# Tuning a nanobody against a DUF4440 protein

The starting design is a nanobody that rests mainly on its CDR2 loop, with CDR1, CDR3 and the framework touching around the edges. Its target is a DUF4440 domain-containing protein from Burkholderiaceae, or possibly one domain of it. Every structure and binding verdict here comes from computation, not experiment.

Target sequence: MATHLTEQEQQVLMPLEALLEGIRRRDRDAMMAQVMPEGGATIIRAGRVLHYSLRALIERPFLEGDADEQIYDPVILIDHDIAVIWASYKFFLNGALHHWGTDVVNLVCQGDGKWLIAGIADNSRT

Starting nanobody: QVQLVESGGGLVQAEGSLRLSCLVSGDIPSIDTMGWYRQAPGKQREFVARIYSSDLTFYADSVRGRFTISKDNSKKTLYLQMGSLQPEDTAVYYCRLFGGGGYWGQGTQVTVSS

This is the structural model for those sequences.
């Protein structure tokens, strides 16, 4: 039996999937279009907590090779103009699993009804 | 080795329907997220629809309400039911299995005449 997203859940998930497609295409403009650039990113890597703006995160050099981040079975919670996505992810580099973890993405609805990513937190394991 | 083979494409009149199939074969432990993409002449390949392992579905805005993605795990087959087709839906449609570097089929042509 298929599980359908509500229209609102579809719209909330779309910026995240577009951001991930931007990573695959190495398309910073497409990625930047999905976020509030002044928003925060909290990245946990090798026991360290790193903080960036979303602009700074997107402007970091791309890893060499074909990068592909895939999310799995996202959970979406929405209250009016605020939303959160909780999703497991796997990051592949040149077809090989590079690292994996959990993406926690918060979003806000703009005055025109568009959802933008306002913050990201993730962790990473190998 | 994983292989994806699309079928079901063809020529159809506007407002018509087609059902695409994608058969997954090869040595993989499980099928996870799958999707459909399309590429019109002179354009980049674009996302059409995705189905997660939980059977949750997600669509591009341009096809939402007209297309339905589904899968049959026992037949290792992904489907795309396309309705209310328009000329702008003309493209080569590709099946994708997520995981690794991404597995792609060879594509099946869909042509929608006015």
């Amino acid at each position: 039996m298929a599980t359908h997203l509500t229209e609102q859940e579809q719209q909330v998930l779309m910026p995240l999937e577009a951001l991930l497609e931007g990573i695959r295409r190495r398309d910073r403009d497409a990625m930047m279009a999905q976020v509030m650039p002044e928003g925060g990113a909290t990245i946990i890597r090798a026991g360290r907590v790193l903080h960036y703006s979303l602009r700074a995160l997107i402007e970091r050099p791309f890893l060499e090779g074909d990068a592909d981040e895939q999310i799995y079975d996202p959970v979406i919670l929405i209250d009016h103009d605020i939303a959160v996505i909780w999703a497991s992810y796997k990051f592949f580099l040149n077809g090989a699993l590079h690292h994996w973890g959990t993406d926690v993405v918060n979003l806000v609805c703009q005055g025109d009804g568009k959802w933008l990513i306002a913050g990201i937190a993730d962790n990473s394991r190998t | 080795q994983v292989q994806l083979v699309e079928s079901g494409g063809g020529l159809v009149q506007a407002e018509g329907s087609l059902r695409l199939s994608c058969l997954v074969s090869g040595d993989i432990p499980s099928i996870d997220t799958m999707g459909w993409y399309r590429q019109a002449p002179g354009k980049q390949r674009e996302f059409v629809a995705r189905i997660y392992s939980s059977d949750l579905t997600f669509y591009a805005d341009s096809v939402r309400g007209r297309f339905t993605i589904s899968k049959d795990n026992s037949k290792k087959t992904l489907y795309l039911q396309m309705g209310s087709l328009q000329p702008e839906d003309t493209a080569v449609y590709y099946c994708r299995l997520f995981g690794g570097g991404g597995y792609w089929g060879q594509g099946t042509q869909v042509t929608v005449s006015s």

Numbering runs sequentially along each chain, not by an antibody scheme. CDR2 lies along the target's N-terminal segment, the helix bearing Leu13 and Glu17, and the loop at Asp73. CDR3 reaches the target's strand around Gln70. Each variant changes the nanobody and is compared with the baseline, the best design so far.

## Asp55 to Leu, Phe58 to Met, Phe98 to Trp

What comes of leucine in place of Asp55, methionine in place of Phe58 and tryptophan in place of Phe98? The variant is a poorer predicted binder. Positions 55 and 98 keep their contacts, but in CDR2 methionine misses the target's Leu5 and Glu17, which Phe58 reaches. That may matter, though no substitution is isolated.

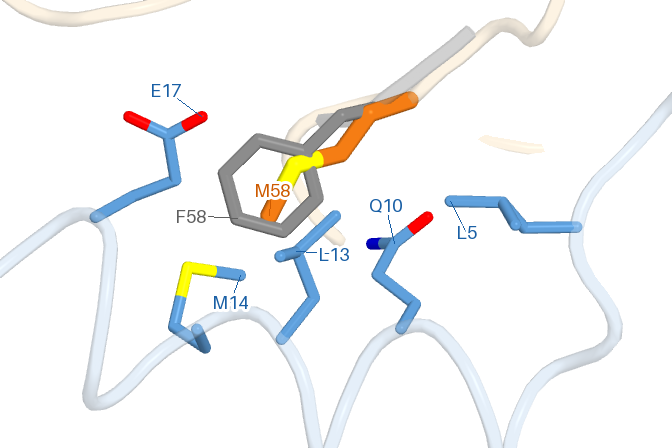
Methionine in place of Phe58 near target Leu5, Gln10, Leu13, Met14 and Glu17, with the old side chain gray, the new orange and the target blue. Each close-up shows one of several predicted models, with close polar atoms joined by dashes; a bond that most other predictions lack is treated as absent in the text.

## Leu56 to Glu, Gly100 to Ser, Gly101 to Ala

How about glutamate in place of Leu56, serine in place of Gly100 and alanine in place of Gly101? Binding is predicted to weaken sharply, and no reliable pose emerges. Leu56 in CDR2 leans on the target's Thr3 and Leu5, where a charge may be unwelcome. The CDR3 glycines only graze the target, but replacing them could reshape their loop.

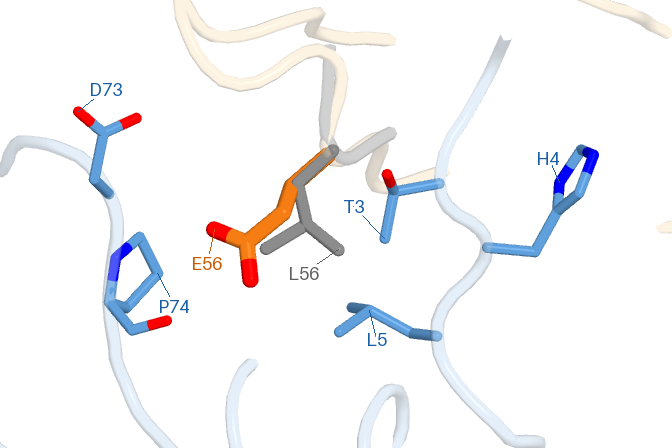
Glutamate in place of Leu56, overlaid on the earlier pose near target Thr3, Leu5 and Pro74.

## Phe58 to Gln, Gly99 to Pro, Gly101 to Met

Now take glutamine in place of Phe58, proline in place of Gly99 and methionine in place of Gly101: what follows? The variant is far less likely to bind, by the model, and its placement is uncertain. Glutamine brings polarity to the target's Leu13 and Met14, while proline constrains a backbone that hydrogen-bonds to the target's Gln70. Either could contribute.

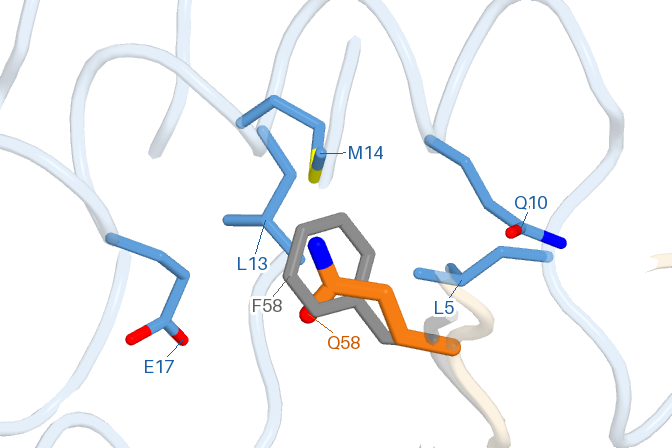
Glutamine in place of Phe58, with target Leu5, Gln10, Leu13, Met14 and Glu17.

## Arg50 to His

What does histidine in place of Arg50 do? It is predicted to be very harmful, leaving no trustworthy pose. Arg50 in CDR2 forms a salt bridge with the target's Glu17, which the shorter, mostly neutral histidine probably cannot maintain.

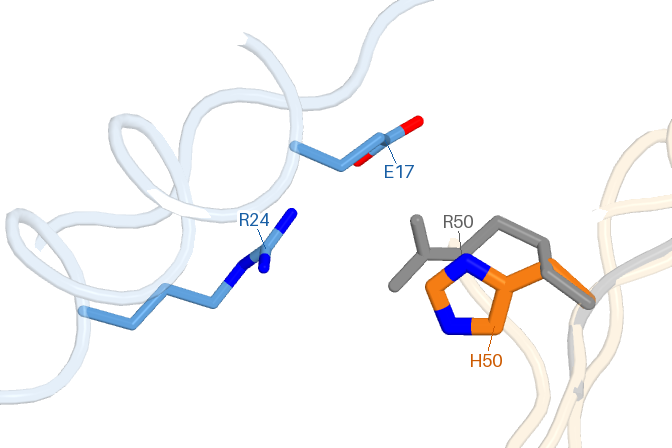
Histidine in place of Arg50, overlaid on the earlier pose near target Glu17 and Arg24.

## Thr57 to Phe

And phenylalanine in place of Thr57? This is predicted to impair binding, and the model cannot settle on a pose. Position 57 in CDR2 pairs backbone to backbone with the target's Thr3, an arrangement a bulky ring might disturb.

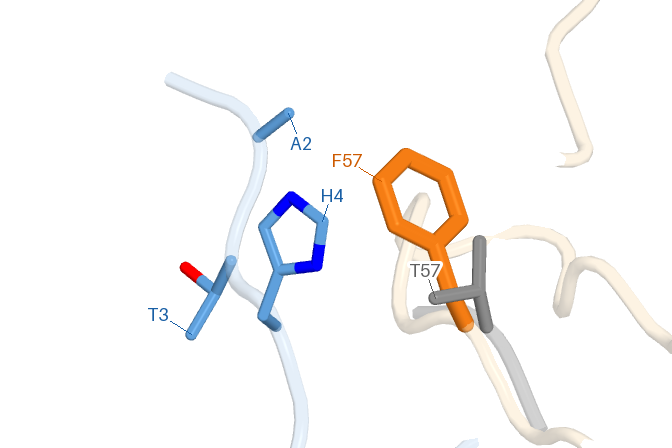
Phenylalanine in place of Thr57, with target Ala2, Thr3 and His4.

## Leu56 to Thr

What happens with threonine in place of Leu56? Predicted binding is essentially unchanged. The smaller side chain loses the target's Thr3 but still meets Leu5, which apparently suffices. The baseline stays.

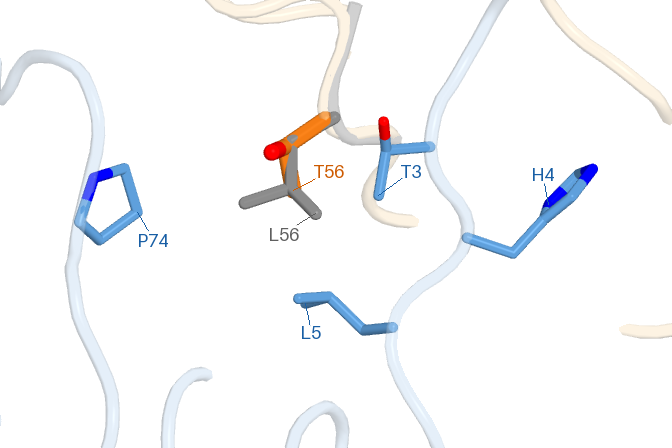
Threonine in place of Leu56, with target Thr3, His4, Leu5 and Pro74.

## Phe58 to His

How does histidine in place of Phe58 fare? It makes a much poorer predicted binder, with no dependable pose. Phe58 covers the target's Leu13 and Met14, and this lone substitution suggests that the patch needs a nonpolar partner rather than just a ring.

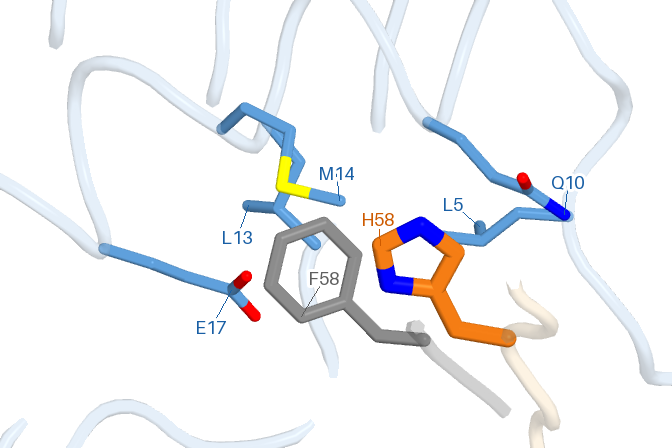
Histidine in place of Phe58, with target Leu5, Gln10, Leu13, Met14 and Glu17.

## Tyr52 to His

What about histidine in place of Tyr52? Binding is predicted to weaken greatly, and the docking becomes uncertain. Tyr52 in CDR2 lies against the target's Leu13 and Pro74 while hydrogen-bonding to Glu17. Histidine is probably too short and polar to do both jobs.

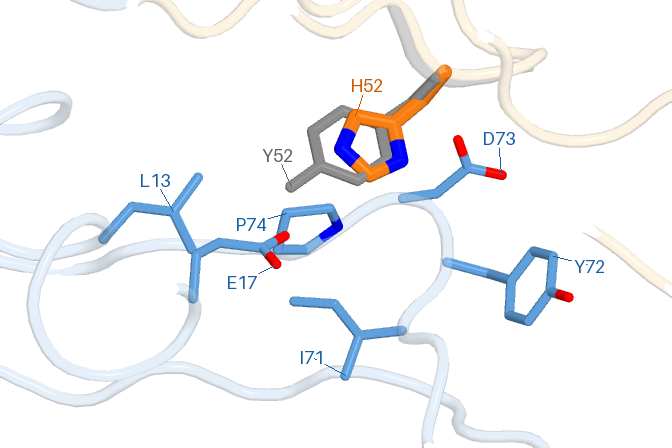
Histidine in place of Tyr52, overlaid on the earlier pose near target Leu13, Glu17 and Pro74.

## Asp55 to Gly

What is the effect of glycine in place of Asp55? It is predicted to be harmless, though not enough to change the baseline. This CDR2 position bonds to the target's Thr3 through its backbone, which glycine does too, so the side chain seems dispensable.

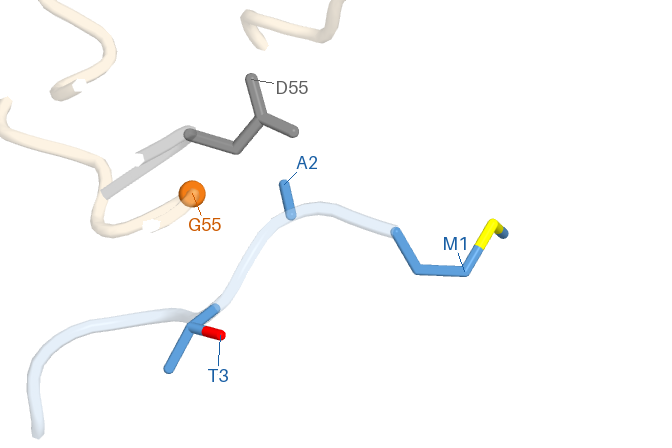
Glycine in place of Asp55, with target Met1, Ala2 and Thr3.

## Leu56 to Ile

Does isoleucine in place of Leu56 matter? It is predicted to improve binding, and it becomes the baseline. Both residues touch the target's Thr3 and Leu5, so the contacts don't explain the gain. Isoleucine's branching may suit the extended backbone, although similarly branched threonine brings no benefit.

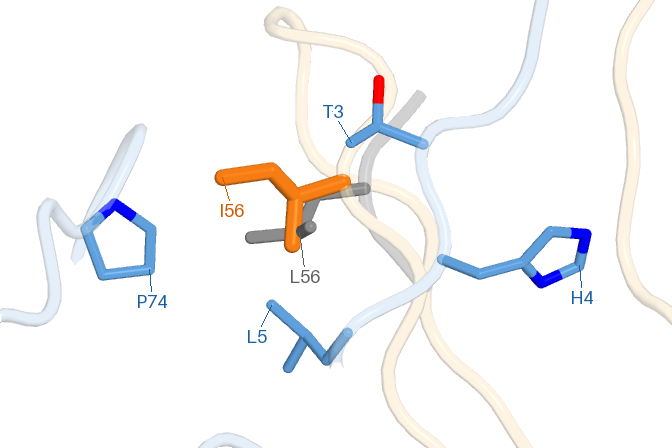
Isoleucine in place of Leu56, with target Thr3, His4, Leu5 and Pro74.

## Phe98 to Tyr

How does tyrosine in place of Phe98 compare? The variant is about as likely to bind, by the model, and is set aside. Either ring rests on the target's Gln70 from CDR3, and the added hydroxyl finds no evident partner.

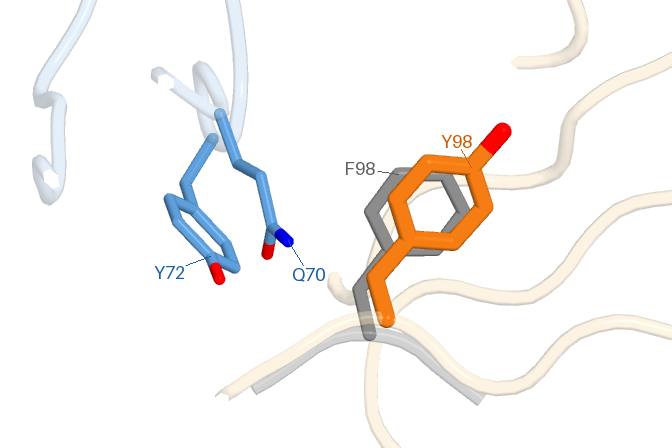
Tyrosine in place of Phe98, with target Gln70 and Tyr72.

## Gly99 to Asn

What follows from asparagine in place of Gly99? Binding is predicted to weaken. The CDR3 backbone hydrogen bond to the target's Gln70 disappears, and asparagine makes no lasting contact in return. Glycine's flexibility may be what permits that bond.

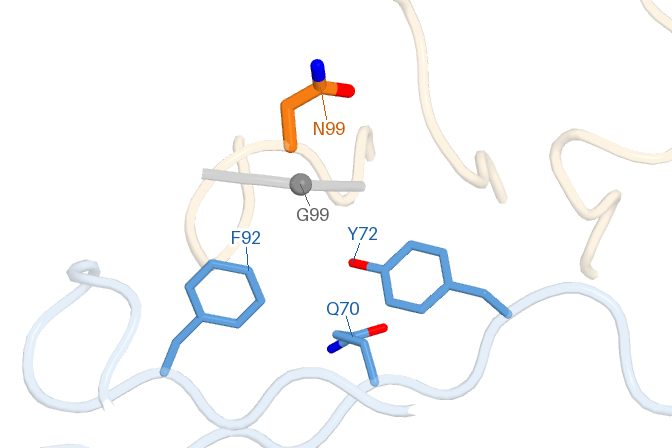
Asparagine in place of Gly99, with target Gln70, Tyr72 and Phe92.

## Ile51 to Tyr, Tyr52 to Gln, Ser54 to Arg

How does CDR2 take tyrosine in place of Ile51, glutamine in place of Tyr52 and arginine in place of Ser54? The set is predicted to impair binding severely, and no credible pose remains. Ile51 hardly meets the target, but the variant also removes Tyr52's ring and the small serine that hydrogen-bonds to the target's Asp73. The blame cannot be divided.

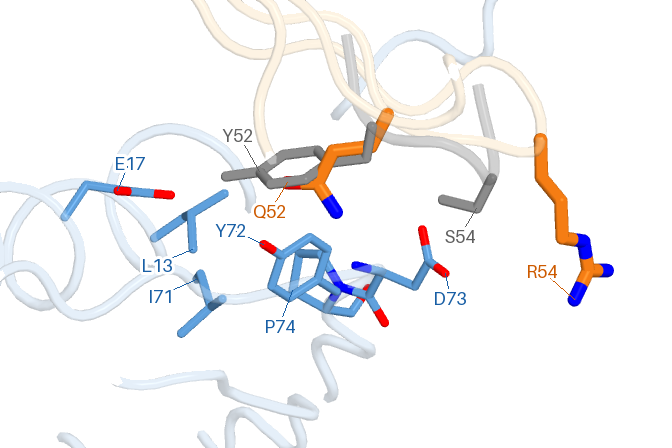
Glutamine in place of Tyr52 and arginine in place of Ser54, overlaid on the earlier pose near target Leu13, Glu17, Asp73 and Pro74.

## Phe58 to Leu, Phe98 to Thr, Gly99 to Asp

What about leucine in place of Phe58, threonine in place of Phe98 and aspartate in place of Gly99? Together they are predicted to be harmless, and the baseline holds. Leucine covers the same helical patch, and threonine still touches the target's Gln70. Aspartate loses the backbone bond to Gln70 but gains a salt bridge with the target's Lys90, perhaps supplying compensation that asparagine lacks.

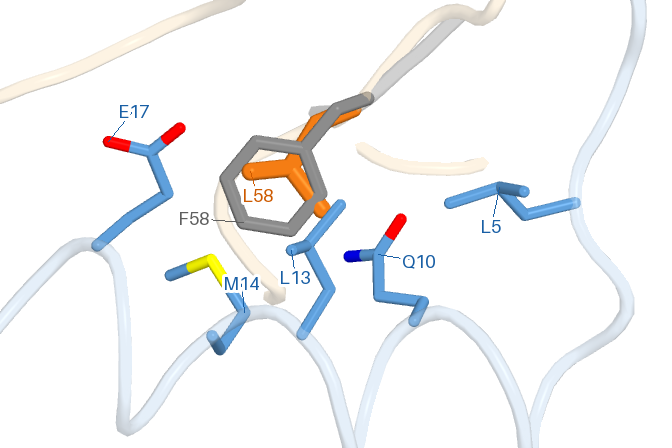
Leucine in place of Phe58, with target Leu5, Gln10, Leu13, Met14 and Glu17.

## Phe58 to Met, Arg96 to Lys, Gly100 to Ala

Where do methionine in place of Phe58, lysine in place of Arg96 and alanine in place of Gly100 lead? The variant is less likely to bind, by the model. Methionine keeps the helix contacts, and alanine reaches the target's Phe92. In CDR3, however, lysine loses Arg96's salt bridge with the target's Asp68 and sits near the target's positive Arg24, a plausible but unisolated cause.

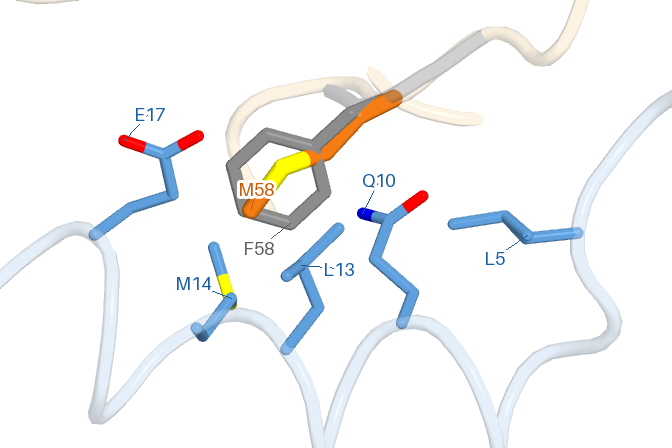
Methionine in place of Phe58, with target Leu5, Gln10, Leu13, Met14 and Glu17.

## Thr57 to Leu

What does leucine in place of Thr57 bring? It is predicted to strengthen binding and joins Ile56 in the baseline. Threonine's side-chain hydrogen bond to the target's Thr3 goes, but the backbone pairing survives and leucine settles against the target's Ala2. The nanobody's Asp55 also gains a bond to the target's Met1. A flexible nonpolar side chain seems to fit where phenylalanine's ring may not.

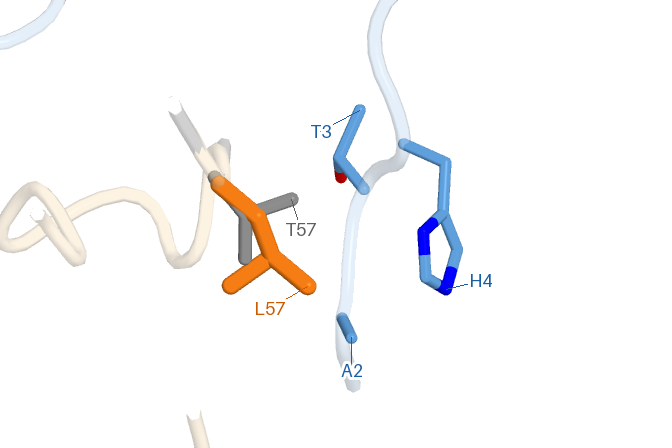
Leucine in place of Thr57, with target Ala2, Thr3 and His4.

## Thr33 to Asn, Asp55 to Gly, Phe98 to Tyr

What results from asparagine in place of Thr33, glycine in place of Asp55 and tyrosine in place of Phe98? This is a better predicted binder, and all three substitutions carry forward. Asn33 in CDR1 presses against the target's Tyr72, which threonine only brushes, and the nanobody's Arg50 gains a bond to the backbone of target Ile71. Gly55 gives up the target's Met1 but still pairs with Thr3. Gly55 and Tyr98 are each neutral on earlier baselines, which hints at Asn33 without isolating it.

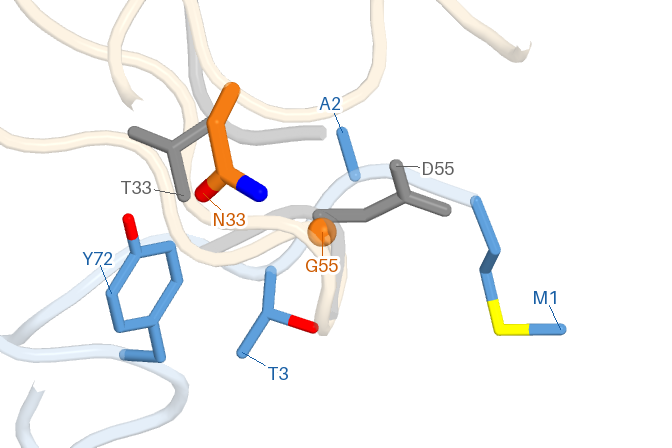
Glycine in place of Asp55 and asparagine in place of Thr33, with target Met1, Ala2, Thr3 and Tyr72.

## Tyr59 to Gln

And glutamine in place of Tyr59? It is predicted to be harmful. This CDR2 position keeps its backbone hydrogen bond to the target's Gln10, so the local contact offers no explanation. Elsewhere, the nanobody's Ile56 slips off the target's Pro74 and CDR3's bonds rearrange, suggesting an indirect effect.

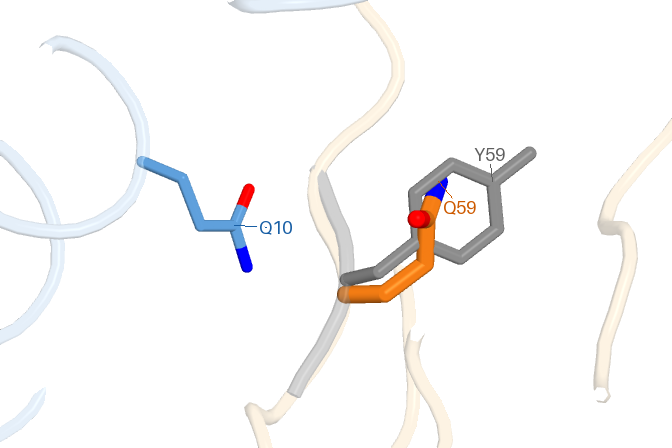
Glutamine in place of Tyr59, with target Gln10.

## Arg50 to Ser

What happens with serine in place of Arg50? The variant is a far poorer predicted binder. The nanobody adopts a different pose, with serine bonding to the target's Glu21 instead of arginine's partners, Glu17 and Ile71. As with histidine, the result suggests that the long, charged arginine anchors the interface.

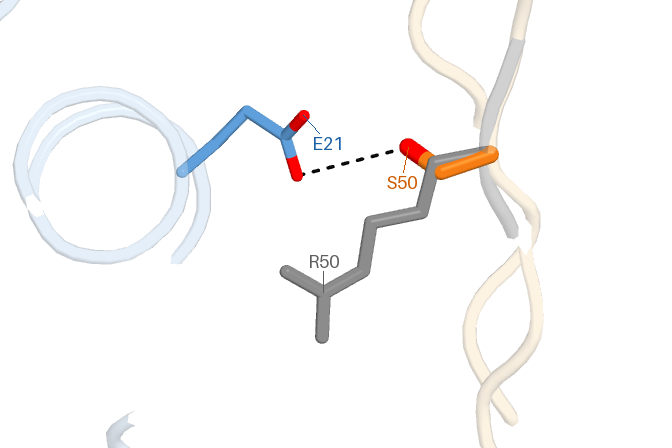
Serine in place of Arg50 near target Glu21, with the old binder overlaid on the new pose.

## What this target wants

The best design carries Asn33, Gly55, Ile56, Leu57 and Tyr98. It is a far better predicted binder than the start, with a confidently modelled interface.

Final nanobody: QVQLVESGGGLVQAEGSLRLSCLVSGDIPSIDNMGWYRQAPGKQREFVARIYSSGILFYADSVRGRFTISKDNSKKTLYLQMGSLQPEDTAVYYCRLYGGGGYWGQGTQVTVSS

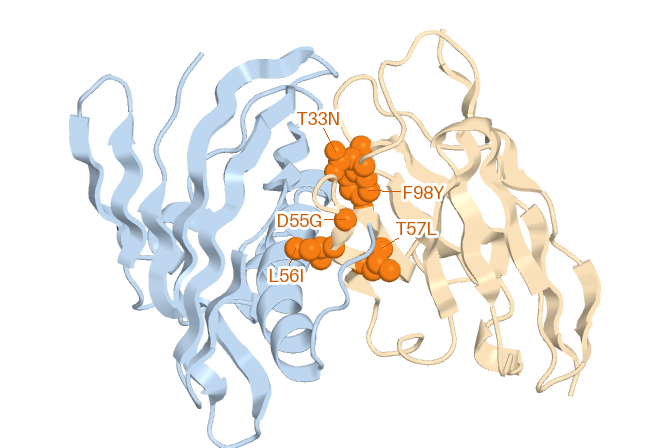
The final complex, with the target pale blue, the nanobody pale orange and the side chains that differ from the start as orange spheres.

The predictions favor an interface carried by CDR2: arginine at 50 for the target's Glu17, tyrosine at 52 for its Leu13, Pro74 and Glu17, and a nonpolar residue at 58 for its Leu13 and Met14. Phenylalanine serves there, and leucine is tolerated in combination. Along the target's N-terminus, they favor backbone pairing with Thr3, with isoleucine at 56, leucine at 57 and no need for a side chain at 55.

Around that core, the modelled interface retains the nanobody's Ser53 and Ser54 against target Asp73, Asn33 against target Tyr72, and Arg96 against target Asp68. Position 98 accepts either phenylalanine or tyrosine. The predictions argue against shortening Arg50, replacing Tyr52 or Tyr59 with smaller polar residues, putting polarity at 58 or phenylalanine at 57, and giving up Gly99 without a compensating contact.